Target, a DUF3489 domain-containing protein from Phyllobacteriaceae: MPTTPDTAPKASRSVGATPTKADLMLKKLKSAKGATIEAMMEATGWQAHSVRGFLSGTVKKKFGLSLTSEAGKDGIRRYRIGNGVAAEG

Starting nanobody, numbered sequentially along its chain: EVQLVESGGGLVQAGGSLRLFCAASGFTVRNKPFAWLRQAPGKRREWVALILESGGAFYADSVKDRFTISRDNAKNTVSLQMNSLKPEDTAIYFCARPLGGLRFLWGQGTQVTVSS

Computed backbone of the complex, before any changes:
Amino acid sequence: MPTTPDTAPKASRSVGATPTKADLMLKKLKSAKGATIEAMMEATGWQAHSVRGFLSGTVKKKFGLSLTSEAGKDGIRRYRIGNGVAAEG
Amino acid sequence: EVQLVESGGGLVQAGGSLRLFCAASGFTVRNKPFAWLRQAPGKRREWVALILESGGAFYADSVKDRFTISRDNAKNTVSLQMNSLKPEDTAIYFCARPLGGLRFLWGQGTQVTVSS
């Protein structure tokens, strides 16, 4: 009688018990001062390209949130979420 | 087949509370993001609350600490508890599920009117 072998051990992850990287990113972007790319990299452990991909793909395209940025007099760009929605396509 | 239907709107006195519900049909709410948005007369639609796949919740500054978004997987609903209501909260409230690529599944909306 053939037996069905185990294909792989199941990885059990607790979702919602700790903040996800998406949670950390949105928290930074909702702050009054906003966040630099470096601050978001430090908060998530992501490289810059992943942070930028999250801003364009998840914040703007998936959630439709208004994303703005300003370069301060120090030349450092900070990103923020406003209360408006992105244009619907 | 796939839809969102809002309910729970109505007339309430300033300082009062109201709970909105968003019932999902054709899919489960578990681990999916949802948003509440609102549009007041003569104003642009604005987001109010967002719940992420993780359950993390985020709010517009104007409603922070007064509104709570939650997901009830057993009832297959998303809700918005609104406390300390103000006349400026008067609006049509919409439930939405982001689908990606600037696409959303929308409900038809429910009117909330806060009298002074």
């Amino acid at each position: 009688m053939p037996t069905t072998p185990d294909t792989a051990p199941k990885a059990s992850r607790s979702v919602g018990a700790t903040p996800t990287k998406a949670d950390l990113m949105l928290k930074k972007l909702k702050s009054a001062k906003g966040a630099t790319i470096e601050a978001m990299m430090e908060a998530t452990g992501w490289q810059a390209h992943s942070v930028r991909g999250f801003l364009s793909g998840t914040v703007k395209k998936k959630f439709g949130l208004s994303l703005t940025s300003e370069a301060g007099k120090d030349g450092i760009r900070r990103y923020r979420i406003g209360n408006g929605v992105a244009a619907e396509g | 087949e796939v839809q969102l239907v809002e309910s729970g709107g109505g007339l309430v006195q300033a300082g009062g509370s109201l709970r909105l519900f968003c019932a999902a049909s054709g899919f489960t709410v578990r681990n999916k993001p949802f948003a509440w948005l609102r549009q007041a007369p003569g104003k642009r639609r604005e987001w109010v609350a967002l719940i992420l796949e993780s359950g993390g919740a985020f709010y517009a500054d104007s409603v922070k600490d007064r509104f709570t978004i939650s997901r009830d997987n057993a009832k297959n609903t998303v809700s918005l508890q609104m406390n300390s209501l103000k006349p400026e909260d008067t609006a049509i409230y919409f439930c939405a599920r982001p689908l990606g690529g600037l696409r959303f599944l929308w409900g038809q909306g429910t009117q909330v009117t806060v009298s002074s």

All structures and binding effects here are model predictions, and experiments might show something different.

## Mutant 1

Q: What do S54Y, P98F and L102S do to the starting nanobody?

A: Predicted affinity falls sharply, and no reliable pose emerges. In the starting design, S54 in CDR2 hydrogen-bonds to target D23, while in CDR3, P98 rests against target K62 and F63, and L102 against target K61. Two large rings may crowd sites that suit small residues. The starting design remains the incumbent, the best so far.

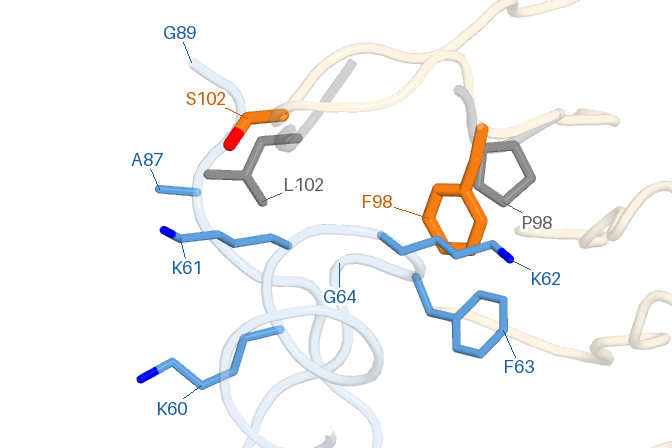
P98F and L102S near target K61, K62 and F63, laid onto the earlier pose, with old side chains gray, new ones orange and target residues blue. The close-ups each come from a single predicted structure, whose polar contacts are dashed; the discussion ignores those that don't recur across predictions.

## Mutant 2

Q: How does the nanobody fare with P33Y, L102G and F104L?

A: The modelled interaction gets stronger, making this the incumbent. In CDR1, Y33 keeps proline's contact with target F63 and adds a hydrogen bond to its backbone, plausibly through the hydroxyl. G102 gives up packing against target K61 but retains their backbone hydrogen bond, which needs no side chain. Position 104 moves from target F63 to V85. Binder L50 shifts from target F63 to L65, P98 loses F63, and framework residues L37 and E46 reach target V85 and N83, respectively.

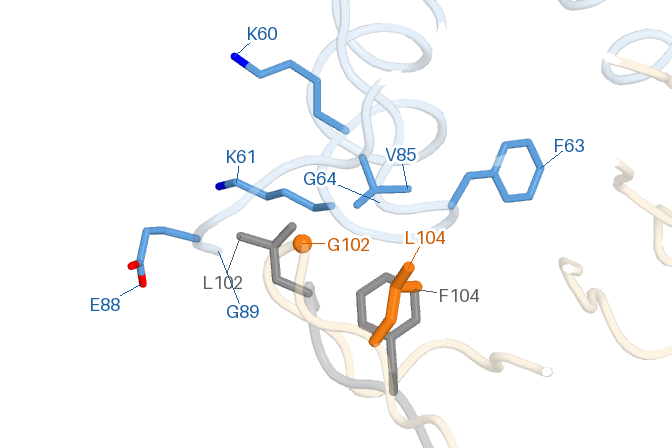
L102G and F104L with target K61, F63 and V85.

## Mutant 3

Q: What follows from adding A57T, Y59D and G101R?

A: This mutant comes out ahead in the prediction, and all three mutations carry forward. In CDR2, D59 keeps the backbone hydrogen bond to target K30 and adds a salt bridge, a plausible source of the gain. R101 preserves glycine's backbone bond to target K61, and position 57 makes no lasting contact either way. Framework residues W47 and W106 gain target I81 and G89, respectively.

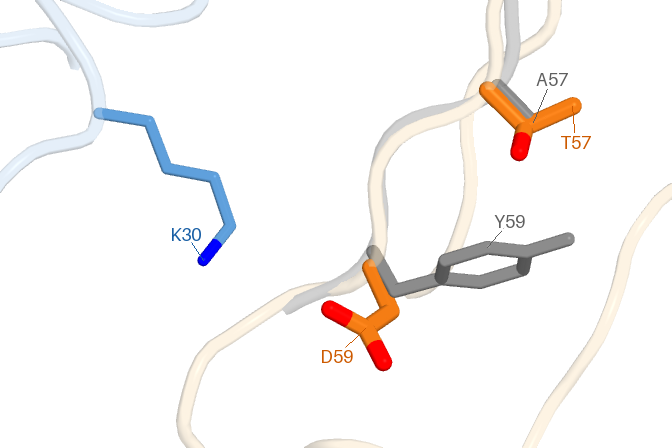
Y59D and A57T with target K30.

## Mutant 4

Q: Are L52I, R101Y and L105V improvements?

A: The calculation strongly disfavors them and settles on no pose. The incumbent's L52, in CDR2, lies against target A22, D23, L26 and F63. Isoleucine is just as hydrophobic but branches closer to the backbone, so shape may matter here. R101 bonds to target K61 through its backbone and L105 has no stable contact, so their contacts explain little.

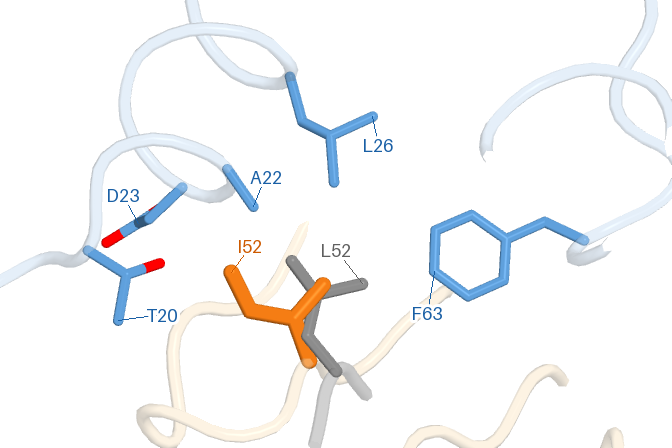
L52I with target A22, D23, L26 and F63.

## Mutant 5

Q: What happens with Y33R, L52S and F58L?

A: The modelled interaction gets far weaker, with no dependable pose. The mutations remove Y33's ring from target F63, L52's hydrocarbon from target L26 and F63, and F58's ring from target D23, L26, K27 and K30. Losing so much nonpolar surface probably undermines the packing.

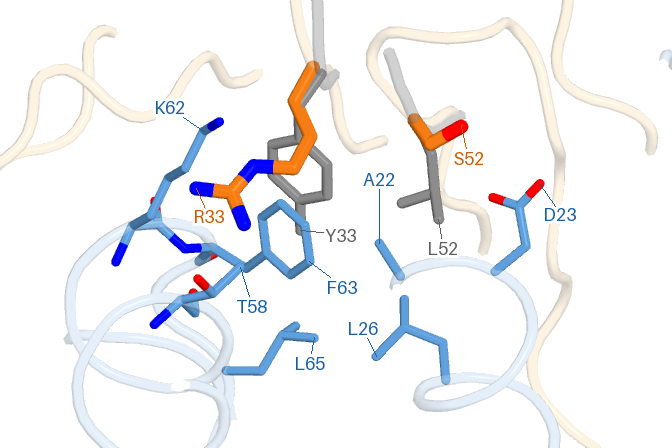
Y33R and L52S, laid onto the earlier pose, with target D23, L26 and F63.

## Mutant 6

Q: How does the target receive E53D, R101E and L104F?

A: Predicted affinity drops steeply and the pose is unresolved. In the incumbent, E53 forms a salt bridge with target K62, which a shorter aspartate may struggle to reach. L104 sits against target G64 and V85 and shares a backbone hydrogen bond with G89, an arrangement a ring could disturb. An acid at 101, though near target K61, does not rescue the combination.

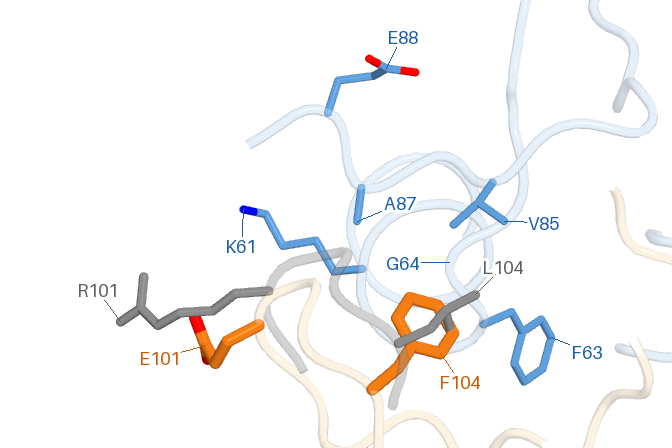
L104F and R101E with target K61, G64 and V85.

## Mutant 7

Q: What is the effect of K32R, G56A and G100D?

A: The calculation favors this mutant, which becomes the incumbent. G56 in CDR2 only grazes target D23, whereas alanine's methyl group packs against it, perhaps filling a small gap. Position 32 still has no lasting contact and position 100 still only brushes target K61. Binder L52 loses target A22 and F58 loses target D23, so the contacts only partly explain the gain.

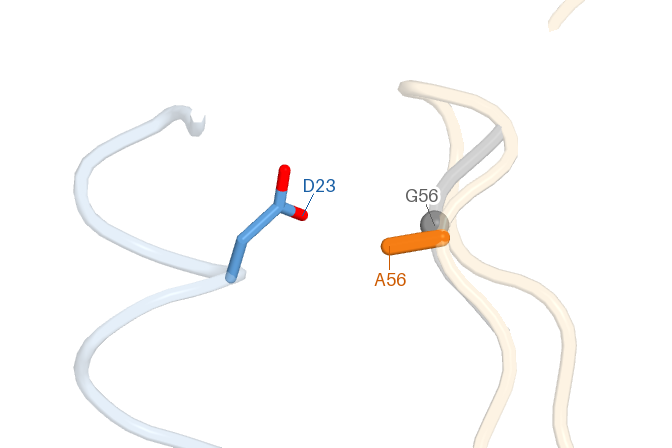
G56A with target D23.

## Mutant 8

Q: Where do S54K, F58Y and G102E leave the design?

A: It comes out far behind in the prediction, without a trustworthy pose. Lysine could complement target D23 in charge, but is much longer than the serine that bonds there. Tyrosine adds a hydroxyl to the ring lying on target L26, K27 and K30. G102 now shares backbone hydrogen bonds with target K61 and E88, and an acid might be repelled by E88.

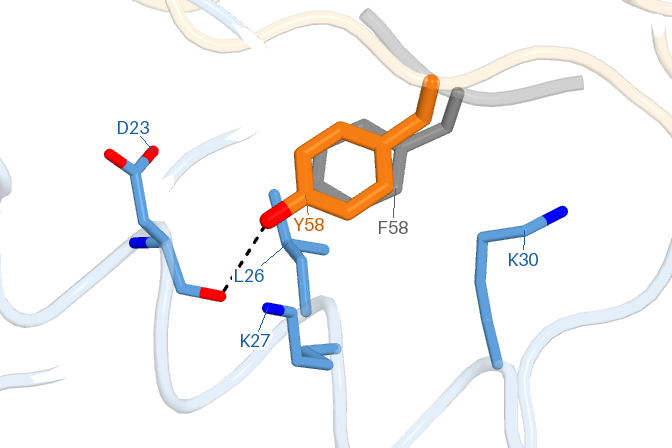
F58Y with target D23, L26, K27 and K30.

## Mutant 9

Q: Do L52F, R101K and R103F help?

A: Predicted affinity falls a long way, and no pose is convincing. R101, which now packs against target K61, is swapped for a similar residue, and R103 only skims target K61, A87 and E88. The likelier suspect is L52F, since a rigid ring may not fit leucine's place among target D23, L26 and F63.

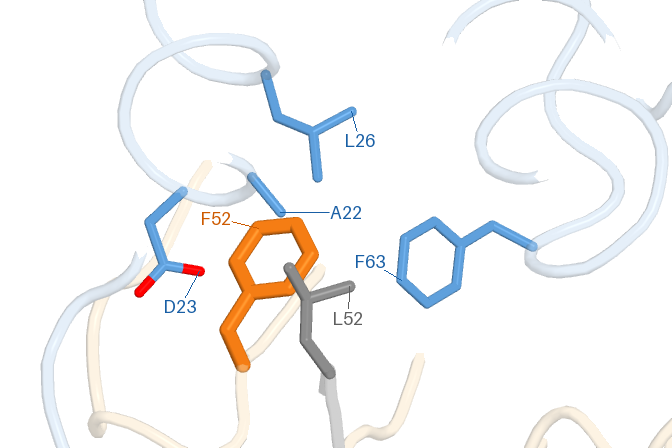
L52F with target A22, D23, L26 and F63.

## Mutant 10

Q: What about Y33M, F58Q and R103K?

A: The modelled interaction weakens greatly, leaving the pose uncertain. Methionine lacks the hydroxyl with which Y33 can bond to the backbone of target F63. Glutamine puts a polar amide where F58 covers target L26 and the lysines K27 and K30. Both losses seem more serious than the conservative swap at peripheral position 103.

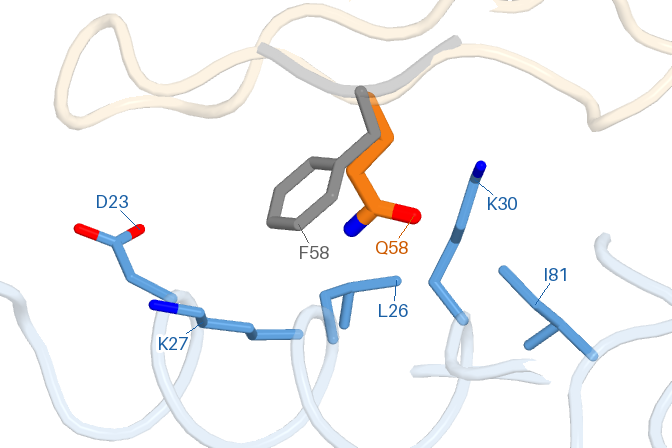
F58Q, laid onto the earlier pose, with target L26, K27 and K30.

## Mutant 11

Q: How do Y33G, F58Y and R101Y perform together?

A: They are heavily disfavored by the calculation, which finds no firm pose. Glycine removes the whole side chain that meets target F63. The new tyrosines alter residues lying against target L26, K27 and K30 (position 58) and K61 (position 101), but their effects cannot be separated from that loss.

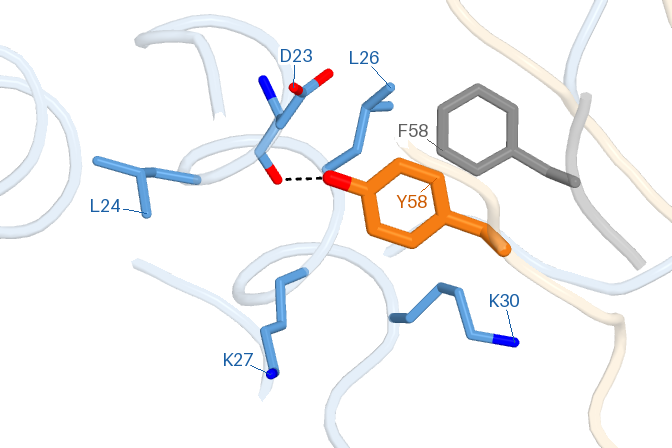
F58Y with target D23, L24, L26, K27 and K30.

## Mutant 12

Q: What results from Y33G, D59E and P98S?

A: The mutant lands far behind in the prediction, with no credible pose. Besides stripping the ring from target F63, it replaces the proline that touches target K62, possibly loosening CDR3. The incumbent's D59 now holds target K30 only through its backbone, which glutamate could also do.

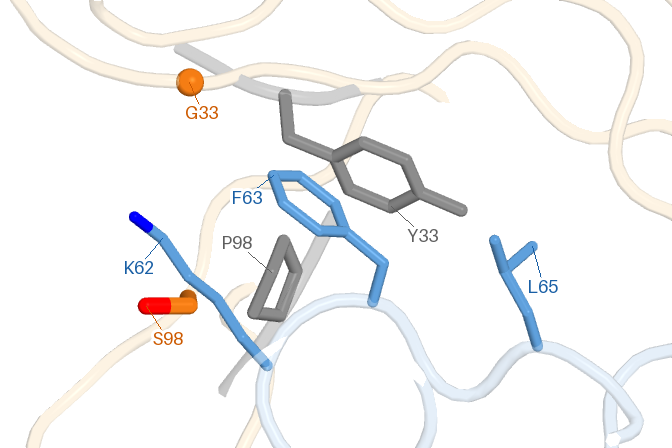
P98S and Y33G with target K62, F63 and L65.

## Mutant 13

Q: How does the incumbent respond to Y33P, G102L and L104R?

A: Predicted affinity falls sharply. P33 still meets target F63 but cannot make tyrosine's hydrogen bond. L102 loses glycine's backbone bonds to target K61 and E88. Whereas L104 packs against target G64 and A87 and bonds to the E88 backbone, R104 merely brushes K61, K62 and G64, perhaps repelled by the lysines. Binder P98 regains target F63, while L50 loses target L65.

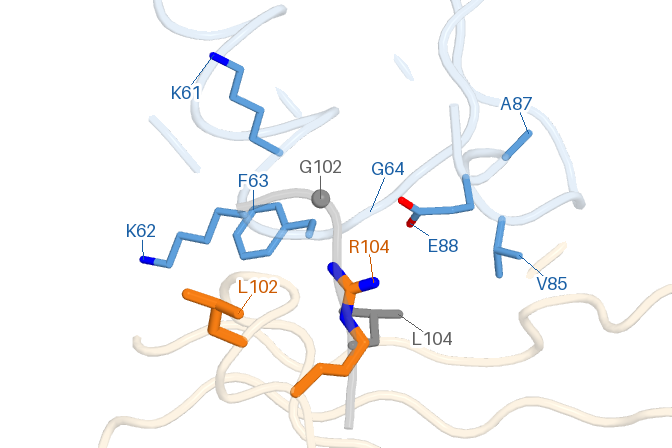
L104R and G102L with target K61, K62, G64, A87 and E88.

## Mutant 14

Q: What changes with L50F, D100E and L104F?

A: The modelled interaction gets much weaker. Yet F50 in CDR2 reaches target L26 and I81 as well as leucine's partner L65, so broader contact is no guarantee. F104 lies on target F63 and G64, giving up A87 and the backbone bond to E88, while E100 loses a faint touch on target K61. The loosened hold on the target's tail may outweigh the added packing.

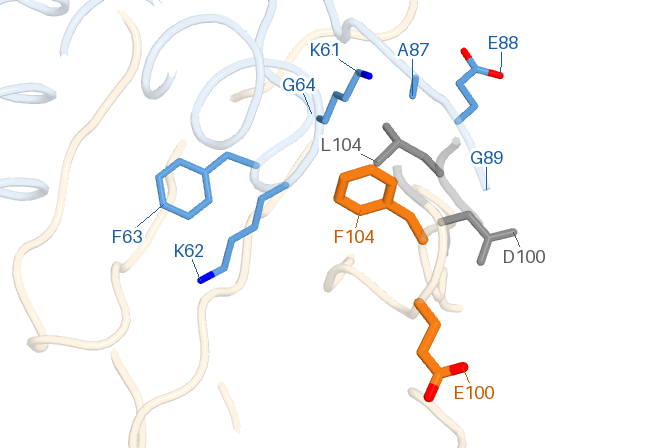
L104F and D100E with target K61, F63, G64, A87 and E88.

## Mutant 15

Q: Does the interface benefit from S54H, R101W and L104K?

A: The calculation disfavors this set by a wide margin. H54 trades the hydrogen bond to target D23 for contact with T20. W101 leaves target K61, and neighboring G102 loses its bond there. K104 keeps target G64 and bonds to the F63 backbone, but releases A87 and E88. Binder F58 regains target D23 and W47 loses target I81. The new contacts appear to be poor substitutes for the old.

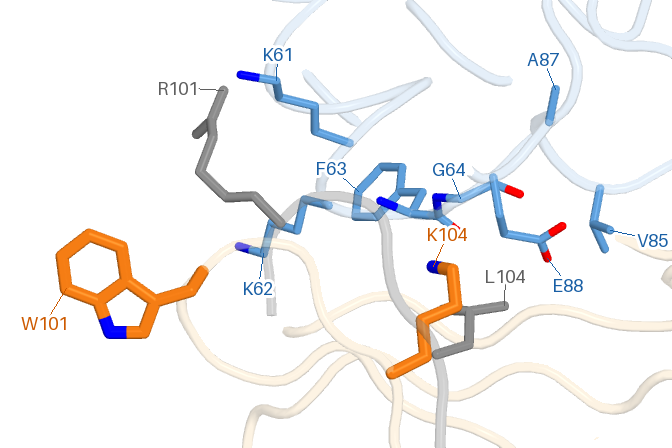
L104K and R101W with target K61, F63, G64, A87 and E88.

## Mutant 16

Q: What comes of L52Y, D59G and R101L?

A: Predicted affinity is far lower, and no pose stands out. Tyrosine may fit poorly where L52 meets target D23, L26 and F63. Glycine could loosen the backbone that bonds to target K30, and leucine shortens the side chain resting on target K61.

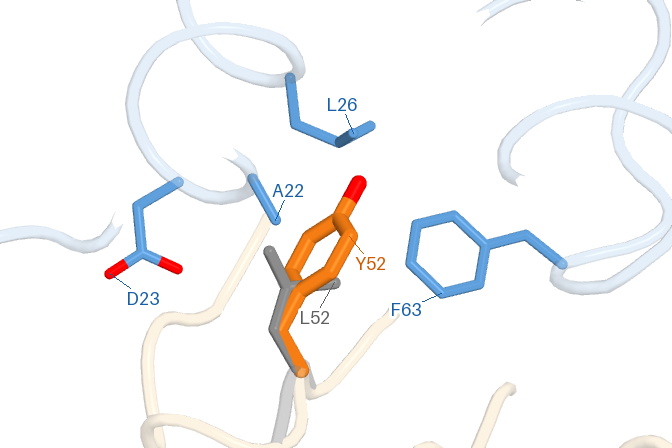
L52Y, laid onto the earlier pose, with target A22, D23, L26 and F63.

## Mutant 17

Q: Can Y33K, F58L and R103K improve on the incumbent?

A: They come out well behind in the prediction, with no reliable pose. Lysine replaces the ring on target F63 and brings positive charge near target K62. Leucine stays hydrophobic but lacks F58's flat face for target L26, K27 and K30. R103's marginal contacts explain little.

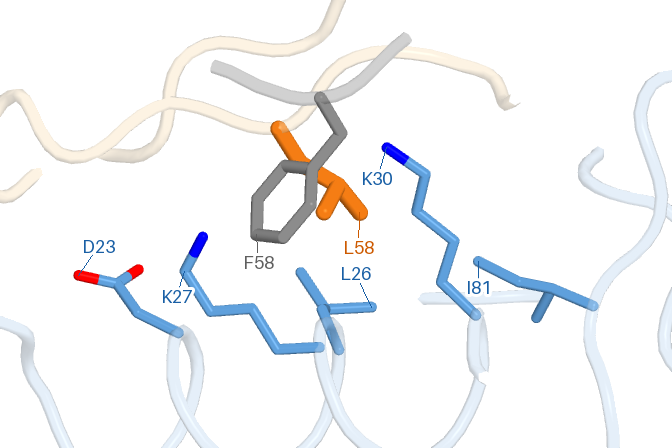
F58L with target L26, K27, K30 and I81.

## Mutant 18

Q: How do Y33R, S54G and F58V fare?

A: The modelled interaction is again much weaker and the pose undetermined. Arginine displaces the tyrosine on target F63, glycine removes the hydroxyl facing target D23, and valine is probably too short to span target L26, K27 and K30.

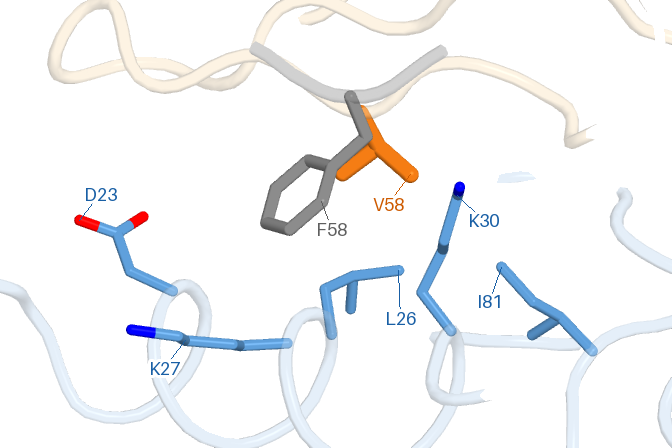
F58V, laid onto the earlier pose, with target D23, L26, K27 and K30.

## Mutant 19

Q: What if R101G, G102L and L104F restore the starting residues at these CDR3 positions?

A: Predicted affinity falls, though less severely. G101 only grazes target K61, where arginine packs. L102 leans on K61 and keeps the backbone bond to target E88, but loses the one to K61. F104 touches target G64, V85 and A87 without leucine's backbone bond to E88. These lost bonds may account for the decline.

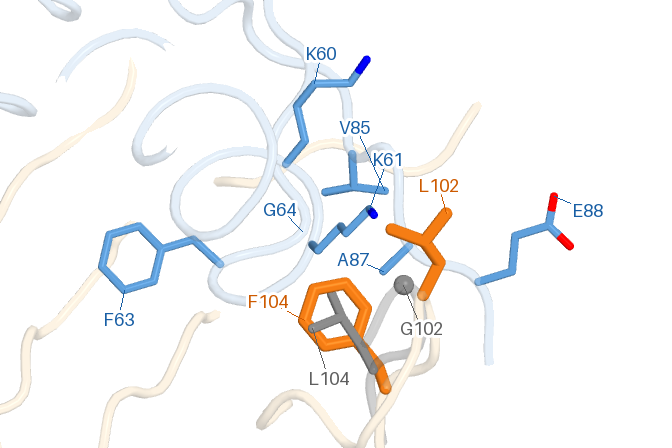
L104F and G102L with target K61, G64, V85, A87 and E88.

## What the predictions favor

Mutant 7 is the best design overall, with a confidently modelled interface and predicted affinity far above that of the start. It carries K32R, P33Y, G56A, A57T, Y59D, G100D, G101R, L102G and F104L.

Final sequence: EVQLVESGGGLVQAGGSLRLFCAASGFTVRNRYFAWLRQAPGKRREWVALILESGATFDADSVKDRFTISRDNAKNTVSLQMNSLKPEDTAIYFCARPLDRGRLLWGQGTQVTVSS

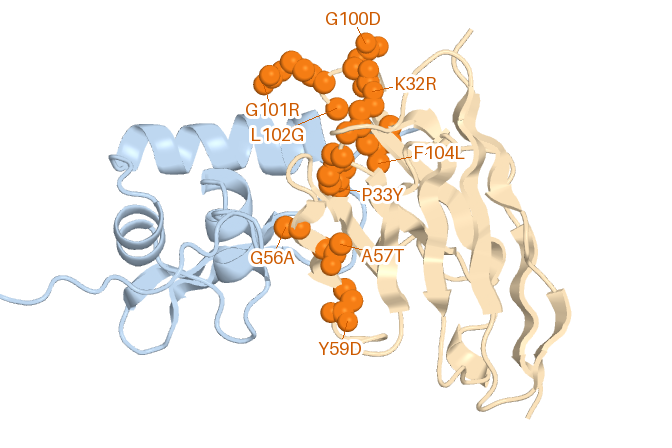
The final complex, target pale blue and binder pale orange, with side chains that differ from the start as orange spheres.

Because mutations always come in groups, preferences at single positions are inferences. The predictions favor a nonpolar center: tyrosine at binder position 33 to pack and hydrogen-bond at target F63, leucine at 50 against target L65, leucine at 52 between target L26 and F63, and phenylalanine at 58 across target L26, K27 and K30. Framework W47, never mutated, anchors the region around target I81 to N83.

Around this center, they favor acids facing lysines, with binder E53 at target K62 and binder D61 at target K30, and small residues, S54 and A56, beside target D23. In CDR3, P98 and R101 pack against target K62 and K61, respectively, while G102 and L104 support backbone hydrogen bonds to target K61 and E88.

The calculations argue against replacing Y33, L52 or F58, even with similar residues, against enlarging or removing the serine side chain at 54, and against aromatic or positively charged residues at 104, especially where they cost the loop its backbone bonds.